# Reshaping an antibody's interface with MJ1213

The target, uncharacterized protein MJ1213 from Methanocaldococcus jannaschii: MKDRKILNEILSNTINELNLNDKKANIKIKIKPLKRKIASISLTNKTIYINKNILPYLSDEEIRFILAHELLHLKYGKYHINEFEEELLFLFPNKEAILINLINKLHQKK

The starting antibody Fv: VH: QVQLQQSGPRLVRPSQTLSLTCAISGDSISTKKVIYSWIRQSPSRGLEWLGRTLKLSKWRNDYAVSVKSRITVNPDTSRNQFTLQLNSVTPEDTALYYCARAVVNKFDKTIWGQGTLVTVSS VL: QSALTQPASVSGSPGQSITISCTGTSSDGRSIDFVSWYQQHPDKAPKVLLYENSKRASGVSSRFSGSKSGNTASLTISGLQAEDQADYHCSSYLSGRKLVFGGGTKLTVL

Predicted starting complex, target first:
């Protein structure tokens, strides 16, 4: 089950791993219902939103992947350019398996 | 069929640099989304991952924390090989060293070199 | 120190089933995922048996099966044969990119 302390710890560790500490003081996590999305980031609000309906079914590694994915938009912008995708692959060698699991979980909870 | 052939010295003195080479046949080292790793095995520590290089648009390296200050993994595209350099060795670095090749998203295709036993001794 | 714990040895008789465990140490509270299993005969390099927790590598007998429950992965060998006598290692990715191995398990076939 998700624990707020664990979510914040994963977030902090991911920010460190991505070398984003200089840019990302006070990034927050908020849990709310999202339509057709697992997560999103608001740079204006400095907040990552995680889908309330899917979160209970996510593993810690899937949560880490989602957080890294949203945080990479700070580094590379809105679009999933080649550099974005390659950094994600470097961080997660099992990226394809993670994505398949996430898609299946989103489909099941629609 | 892709194969890995290891070479390098079998005896290294303390404080010297350990250098090992892994040559690739049956594929180009420049093939994208391929991970080339160094792993060692000793009775006291079992299998220990040391580091890797991953070919994407450019080479991306990652190293185990325990050796990060002493290790370099270098691809050599002209010779179709990659090397391990481990600086300032001690007898604790005595091990059987393996190189390995994995393909991202095809980890069932992982292959290992034959192994090179390196003794660090004065 | 290995972040993955395996029993040092297991034994079984021909025809029996045995199970080897691989448990993540929970110093940071994270569960293991994407566990691989390797077989290593004496004086040989390890060979991949299973990947992504339970998928068999090409050419691997269906006698080898894998599972993961929580922070423990298991390799089960059914119909034990003399040639199964070997060392068995598990691995998992820490932080999505750094690979960690278990301490290894020596299987003896009596």
């Amino acid at each position: 089950m998700k624990d707020r302390k664990i979510l914040n710890e994963i977030l902090s560790n991911t920010i460190n791993e991505l070398n984003l500490n200089d840019k990302k003081a006070n990034i927050k996590i908020k849990i709310k219902p999202l339509k057709r999305k697992i997560a999103s980031i608001s740079l204006t609000n400095k907040t990552i939103y995680i889908n309330k309906n899917i979160l209970p079914y996510l593993s810690d590694e899937e949560i880490r992947f989602i957080l890294a994915h949203e945080l990479l938009h700070l580094k590379y912008g809105k679009y999933h350019i080649n550099e974005f995708e390659e950094e994600l692959l470097f961080l997660f060698p099992n990226k394809e398996a993670i994505l398949i699991n996430l898609i299946n979980k989103l489909h099941q909870k629609k | 069929q892709v194969q890995l052939q290891q070479s390098g010295p079998r005896l290294v003195r303390p404080s010297q640099t350990l250098s090992l080479t892994c040559a690739i046949s049956g594929d180009s080292i420049s093939t994208k989304k391929v991970i080339y790793s160094w792993i060692r095995q000793s009775p006291s520590r079992g299998l220990e991952w040391l580091g890797r290089t991953l070919k994407l648009s450019k080479w991306r390296n990652d190293y185990a924390v325990s050796v990060k200050s002493r290790i370099t993994v270098n691809p050599d595209t002209s010779r179709n090989q990659f090397t391990l350099q481990l600086n300032s060795v001690t007898p604790e670095d005595t091990a059987l060293y393996y190189c390995a090749r994995a393909v991202v998203n095809k980890f069932d295709k992982t292959i290992w070199g034959q192994g090179t036993l390196v003794t660090v001794s004065s | 120190q290995s972040a993955l714990t395996q029993p040092a040895s297991v034994s079984g008789s021909p025809g029996q089933s045995i199970t080897i465990s691989c448990t993540g140490t929970s110093s940071d509270g994270r569960s293991i995922d994407f566990v691989s299993w390797y077989q290593q005969h004496p004086d040989k390099a390890p060979k991949v048996l299973l990947y992504e927790n339970s998928k068999r590598a090409s050419g691997v007998s269906s006698r080898f099966s894998g599972s993961k429950s929580g922070n423990t992965a298991s390799l089960t060998i059914s119909g034990l044969q003399a040639e199964d006598q070997a060392d068995y290692h598990c691995s998992s990715y820490l932080s999505g990119r750094k690979l960690v191995f278990g301490g290894g398990t020596k299987l003896t076939v009596l």

Antibody residues are marked heavy or light and numbered sequentially along each chain. All structures and outcomes here are computed predictions that have not been checked by experiment.

The site was largely helical. The heavy chain covered target Glu86, Leu89 and Phe90, while heavy Phe107 and light Tyr93 met target Pro93 in the adjoining loop. Light Phe34 lay against target Asn94, Ala97 and Ile98, and CDR-L3 reached target Arg64.

## CDR-L3 and CDR-H2 around target Phe90 and Leu91

In round 1, light Asp28Asn + Gly96Ser was predicted to preserve the affinity of the starting design, which remained the running best. Light Asn28 reached target Ile6. Light Ser96 hydrogen-bonded to target Arg64 and the Leu91 backbone, in a region that glycine had only brushed. Losses elsewhere, including heavy Leu54 against target Phe90, may have offset these gains.

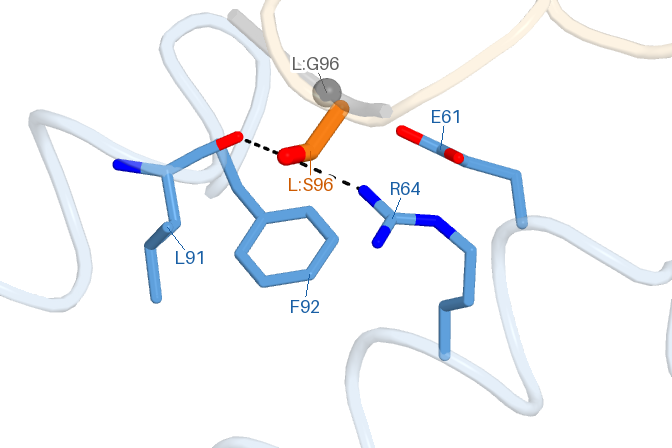
Light Gly96Ser near target Glu61, Arg64, Leu91 and Phe92, with the old residue gray, the new one orange and the target's residues blue. Each close-up shows one of several predicted models, with close polar atoms joined by dashes; the discussion ignores those that don't recur across predictions.

With heavy Arg60Ile in round 2, computed binding came out about equal to the running best, and the swap was not kept. Both side chains rested on target Phe90, suggesting that this contact needed nonpolar surface more than charge.

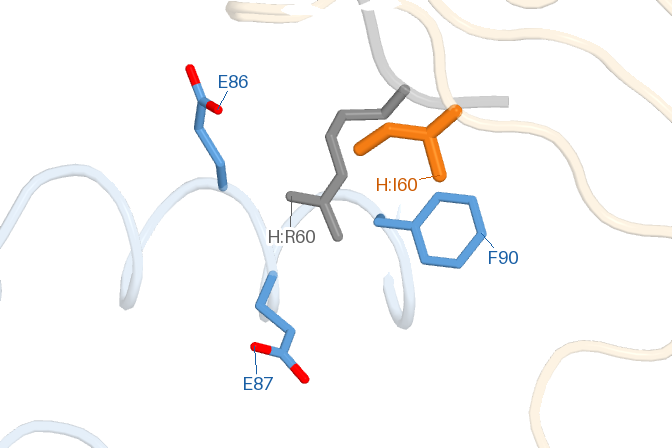
Heavy Arg60Ile beside target Glu86, Glu87 and Phe90.

The heavy Ser57Lys variant of round 3 was no different from the running best in predicted binding, and was set aside. Serine's side-chain hydrogen bonds to target Asn82 and Glu86 gave way to lysine lying against both, without a salt bridge. The backbone hydrogen bond to target Glu86 survived, which may explain the tolerance.

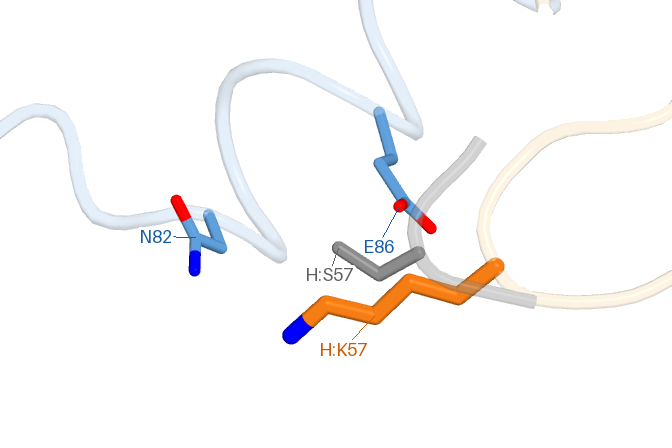
Heavy Ser57Lys with target Asn82 and Glu86.

## The acidic patch at target Asp60 and the surrounding contacts

When heavy Asn105Gly + light Ser31Asp was modeled in round 4, the complex was stabilized, and this became the running best. Heavy Gly105 gave up asparagine's hydrogen bond to target Glu96. Light Asp31 gained a backbone hydrogen bond to target Asp60 despite their like charges, and light Arg30, Asp33 and Phe34 added contacts along target Ser59 to Glu61. A better-seated CDR-L1 was a plausible cause, although neither swap was tested alone.

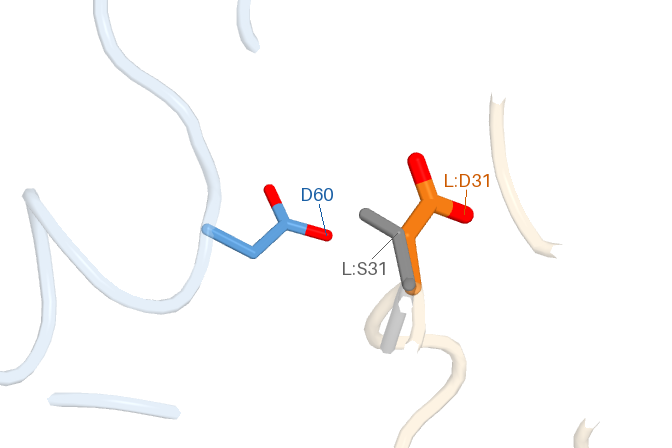
Light Ser31Asp next to target Asp60.

In round 5, heavy Arg60Pro + light Ser95Arg was predicted to reduce affinity relative to the running best, and was dropped. Heavy Pro60 still touched target Phe90, though proline may have strained the local backbone. Light Arg95 lost serine's backbone hydrogen bond to target Arg64 and only grazed target Glu9. The bond between light Asp31 and target Asp60 also disappeared. Either swap could have been responsible.

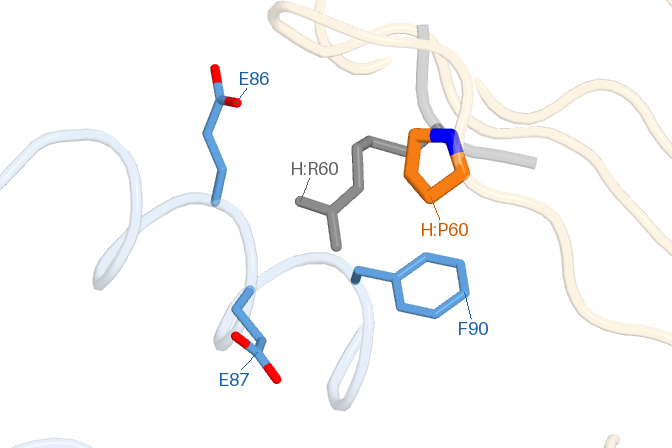
Heavy Arg60Pro beside target Glu86, Glu87 and Phe90.

With light Asp33Asn + Ser95Arg in round 6, predicted binding came out about level with the running best, which stayed in place. Light Asn33 remained against target Glu61 but lost the hydrogen bond to target Ser59, and light Arg95 again lacked the bond to target Arg64. A new salt bridge between heavy Arg60 and target Glu87 may have compensated.

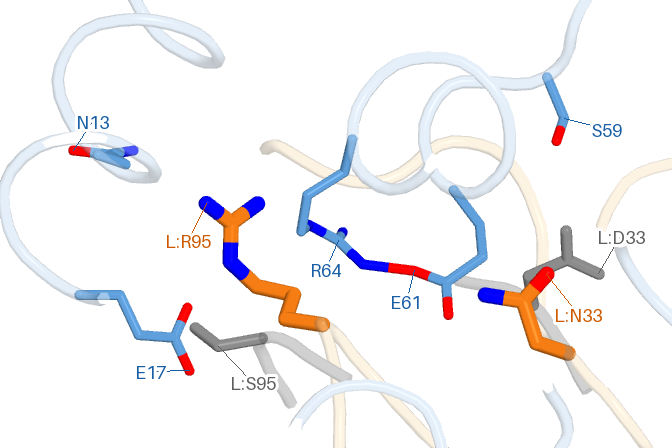
Light Ser95Arg and Asp33Asn with target Asn13, Glu17, Ser59, Glu61 and Arg64.

The heavy Thr31Asn + light Arg97Gly variant of round 7 was a stronger predicted binder than the running best, and replaced it. Heavy position 31 had no steady target contact before or after. Light Arg97 had lain against target Phe90 and Leu91 and formed a salt bridge with target Glu17. Glycine traded all this for a hydrogen bond between its backbone and that of target Leu91, while light Arg30 gained a salt bridge to target Glu61. The light-chain loops may have settled more comfortably, but a contribution from the heavy swap could not be excluded.

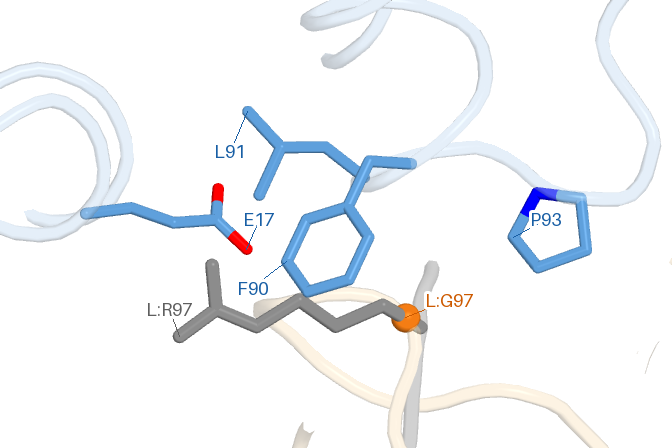
Light Arg97Gly near target Glu17, Phe90, Leu91 and Pro93.

## The heavy chain along the target's Glu86 helix

When heavy Ser57Thr + Gly105His was modeled in round 8, the stability of the complex was essentially unaffected, and neither swap was kept. Threonine retained a hydroxyl and reproduced serine's hydrogen bonds to target Asn82 and Glu86. Heavy His105 restored a hydrogen bond to target Glu96. Together with round 4, this suggested that the bond was worth little, perhaps because water served the glutamate equally well.

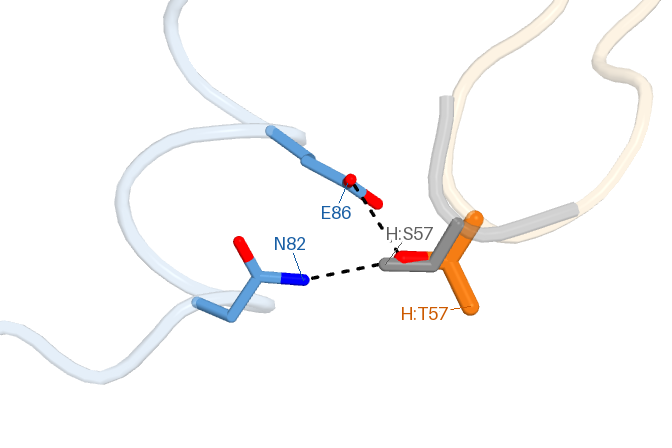
Heavy Ser57Thr with target Asn82 and Glu86.

In round 9, heavy Leu54Trp + light Asp31Lys was predicted to reduce affinity sharply compared with the running best, and was discarded. Where leucine had touched target Phe90, tryptophan also covered target Leu89, but heavy Lys33 and Val104 lost their hold on that residue. Light Lys31 gave up the backbone hydrogen bond to target Asp60 and brought positive charge close to target Lys2. Crowding, repulsion or both could have accounted for the loss.

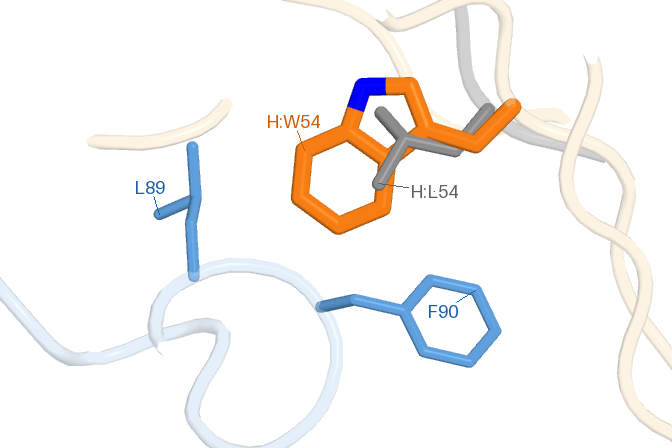
Heavy Leu54Trp beside target Leu89 and Phe90.

## The light-chain loops between target Glu61 and Glu17

With light Asp33Asn + Ser95Arg tried again in round 10, computed binding came out weaker than for the running best, and the pair was dropped. Light Asn33 hydrogen-bonded to target Glu61 in place of Ser59, and light Arg95 merely skimmed target Glu17. Light Arg30 lost the salt bridge to target Glu61 acquired in round 7. That may be why a pair that was neutral in round 6 now carried a cost: the effect of a swap can depend on its background.

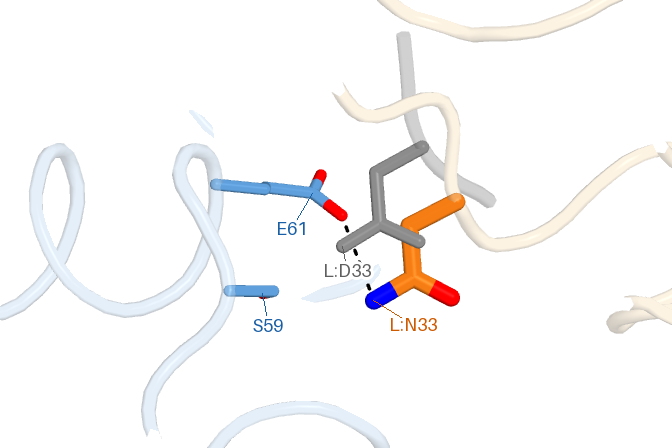
Light Asp33Asn with target Ser59 and Glu61.

The light Asp33His + Ser95Lys variant of round 11 was a weaker predicted binder than the running best, and was not adopted. Histidine reached target Glu62 and hydrogen-bonded to target Asn101, but let go of target Ser59. Lysine, like the serine before it, scarcely met target Glu17 and Arg64. Light Arg30 again lost its contacts with target Asp60 and Glu61, hinting at a disturbance shared with round 10.

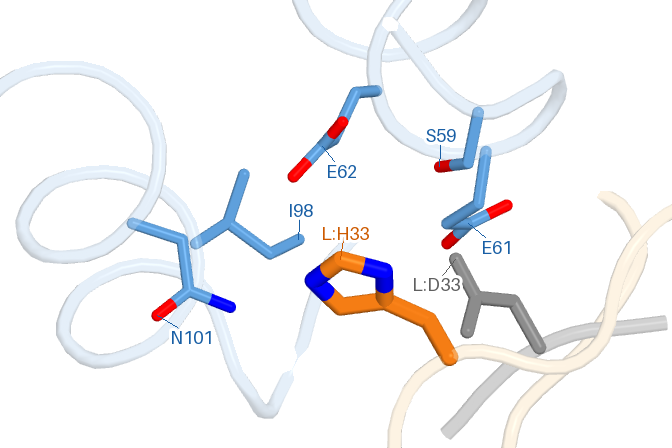
Light Asp33His among target Ser59, Glu61, Glu62, Ile98 and Asn101.

When light Gly96Tyr was modeled in round 12, the complex was stabilized, giving a new running best. Glycine had offered just a backbone hydrogen bond to target Glu17. Tyrosine nestled among target Asn13, Thr14, Glu17, Arg64 and Phe92, and hydrogen-bonded to both the side chain and backbone of Thr14. CDR-L1 contacts shifted too, with light Arg30 pairing with target Glu9 instead of Glu61. The gain belonged to this lone swap, probably because the ring filled space that glycine, or the serine of round 1, was too small to occupy.

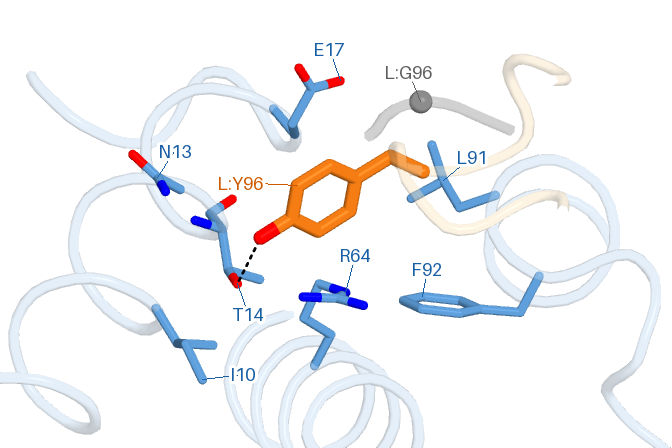
Light Gly96Tyr among target Ile10, Asn13, Thr14, Glu17, Arg64, Leu91 and Phe92.

## The target's N-terminus and Pro93 loop

In round 13, heavy Phe107Trp + light Asp31His was predicted to preserve affinity, leaving the running best unchanged. Tryptophan stayed on target Pro93 and added a hydrogen bond to target Asn94. Histidine replaced aspartate's salt bridge to target Lys2 with a hydrogen bond and lost the bonds to target Asp60, although it also removed a like-charge pairing there. Gains and losses may have cancelled.

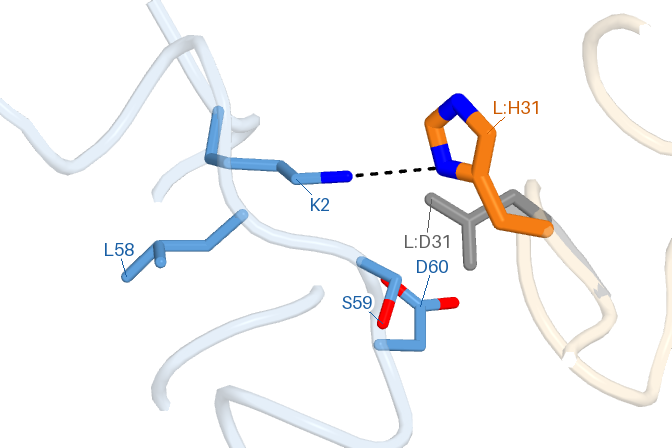
Light Asp31His near target Lys2, Leu58, Ser59 and Asp60.

With light Asp31Ser + Gly97Arg in round 14, predicted binding came out weaker than for the running best, so these reversions were dropped. Serine kept the hydrogen bonds to target Asp60, but no longer lay snugly on Ser59 and Asp60 or formed a salt bridge with Lys2. Arginine regained its salt bridge to target Glu17 and kept the backbone bond to target Leu91, so that bond did not require glycine. At least one of light Asp31 and Gly97 evidently mattered, but the contacts did not settle which.

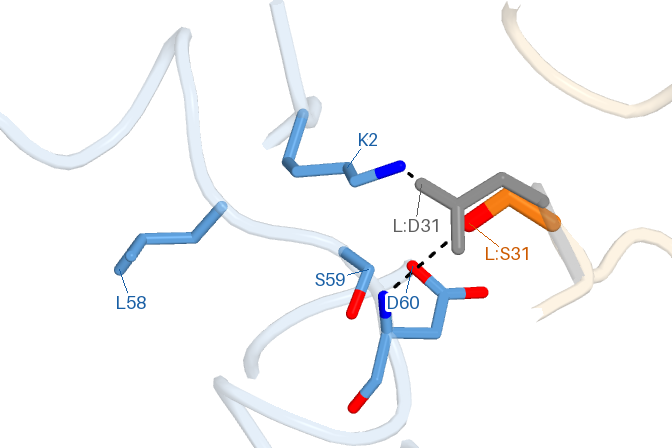
Light Asp31Ser near target Lys2, Leu58, Ser59 and Asp60.

The heavy Phe107Tyr variant of round 15 was about the same as the running best in predicted binding, and was not kept. The ring still rested on target Pro93 and now hydrogen-bonded to its backbone, while light Asp31 lost its salt bridge to target Lys2. The ring contact shared by phenylalanine, tryptophan and tyrosine seemed sufficient here.

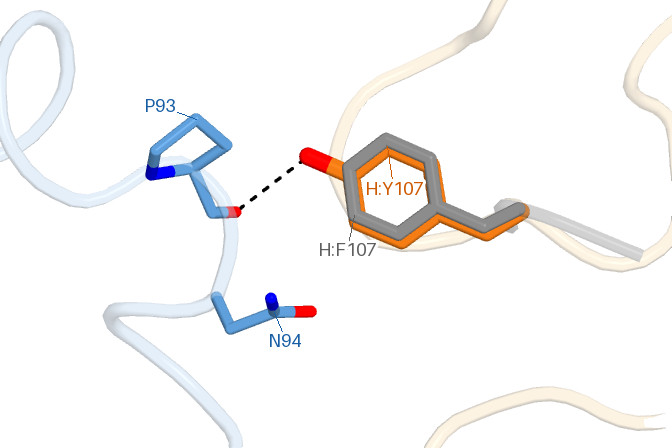
Heavy Phe107Tyr with target Pro93 and Asn94.

## The whole interface

The best design overall came from round 12. It carried heavy Thr31Asn + Asn105Gly and light Ser31Asp + Gly96Tyr + Arg97Gly, and was predicted to bind far better than the start, with a confidently modeled interface.

Its sequence: VH: QVQLQQSGPRLVRPSQTLSLTCAISGDSISNKKVIYSWIRQSPSRGLEWLGRTLKLSKWRNDYAVSVKSRITVNPDTSRNQFTLQLNSVTPEDTALYYCARAVVGKFDKTIWGQGTLVTVSS VL: QSALTQPASVSGSPGQSITISCTGTSSDGRDIDFVSWYQQHPDKAPKVLLYENSKRASGVSSRFSGSKSGNTASLTISGLQAEDQADYHCSSYLSYGKLVFGGGTKLTVL

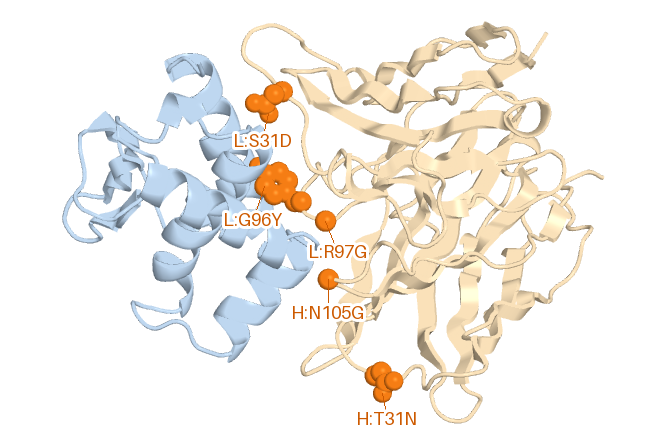
The final complex, with the target pale blue, the antibody pale orange and side chains that differ from the start as orange spheres.

On the heavy chain, the predictions favored keeping the existing cover over target Leu89, Phe90 and Pro93, including Lys33, Leu54, Val104 and an aromatic ring at position 107. Heavy position 57 accepted serine, threonine or lysine, each with a backbone bond to target Glu86. Extra hydrogen bonds from heavy positions 105 and 107 brought no evident benefit.

On the light chain, the clearest preference was for tyrosine at position 96, filling the space between target Thr14, Arg64 and Phe92. Paired swaps also pointed to a small, flexible glycine at light 97, aspartate at light 31 near target Lys2 and Asp60, and aspartate at light 33 near target Ser59.

The predictions disfavored combinations containing tryptophan at heavy 54 with lysine at light 31, proline at heavy 60 and, in most cases, a long positive side chain at light 95, although none of these was tested alone. Despite the site's many acidic residues, they favored close fit over added positive charge.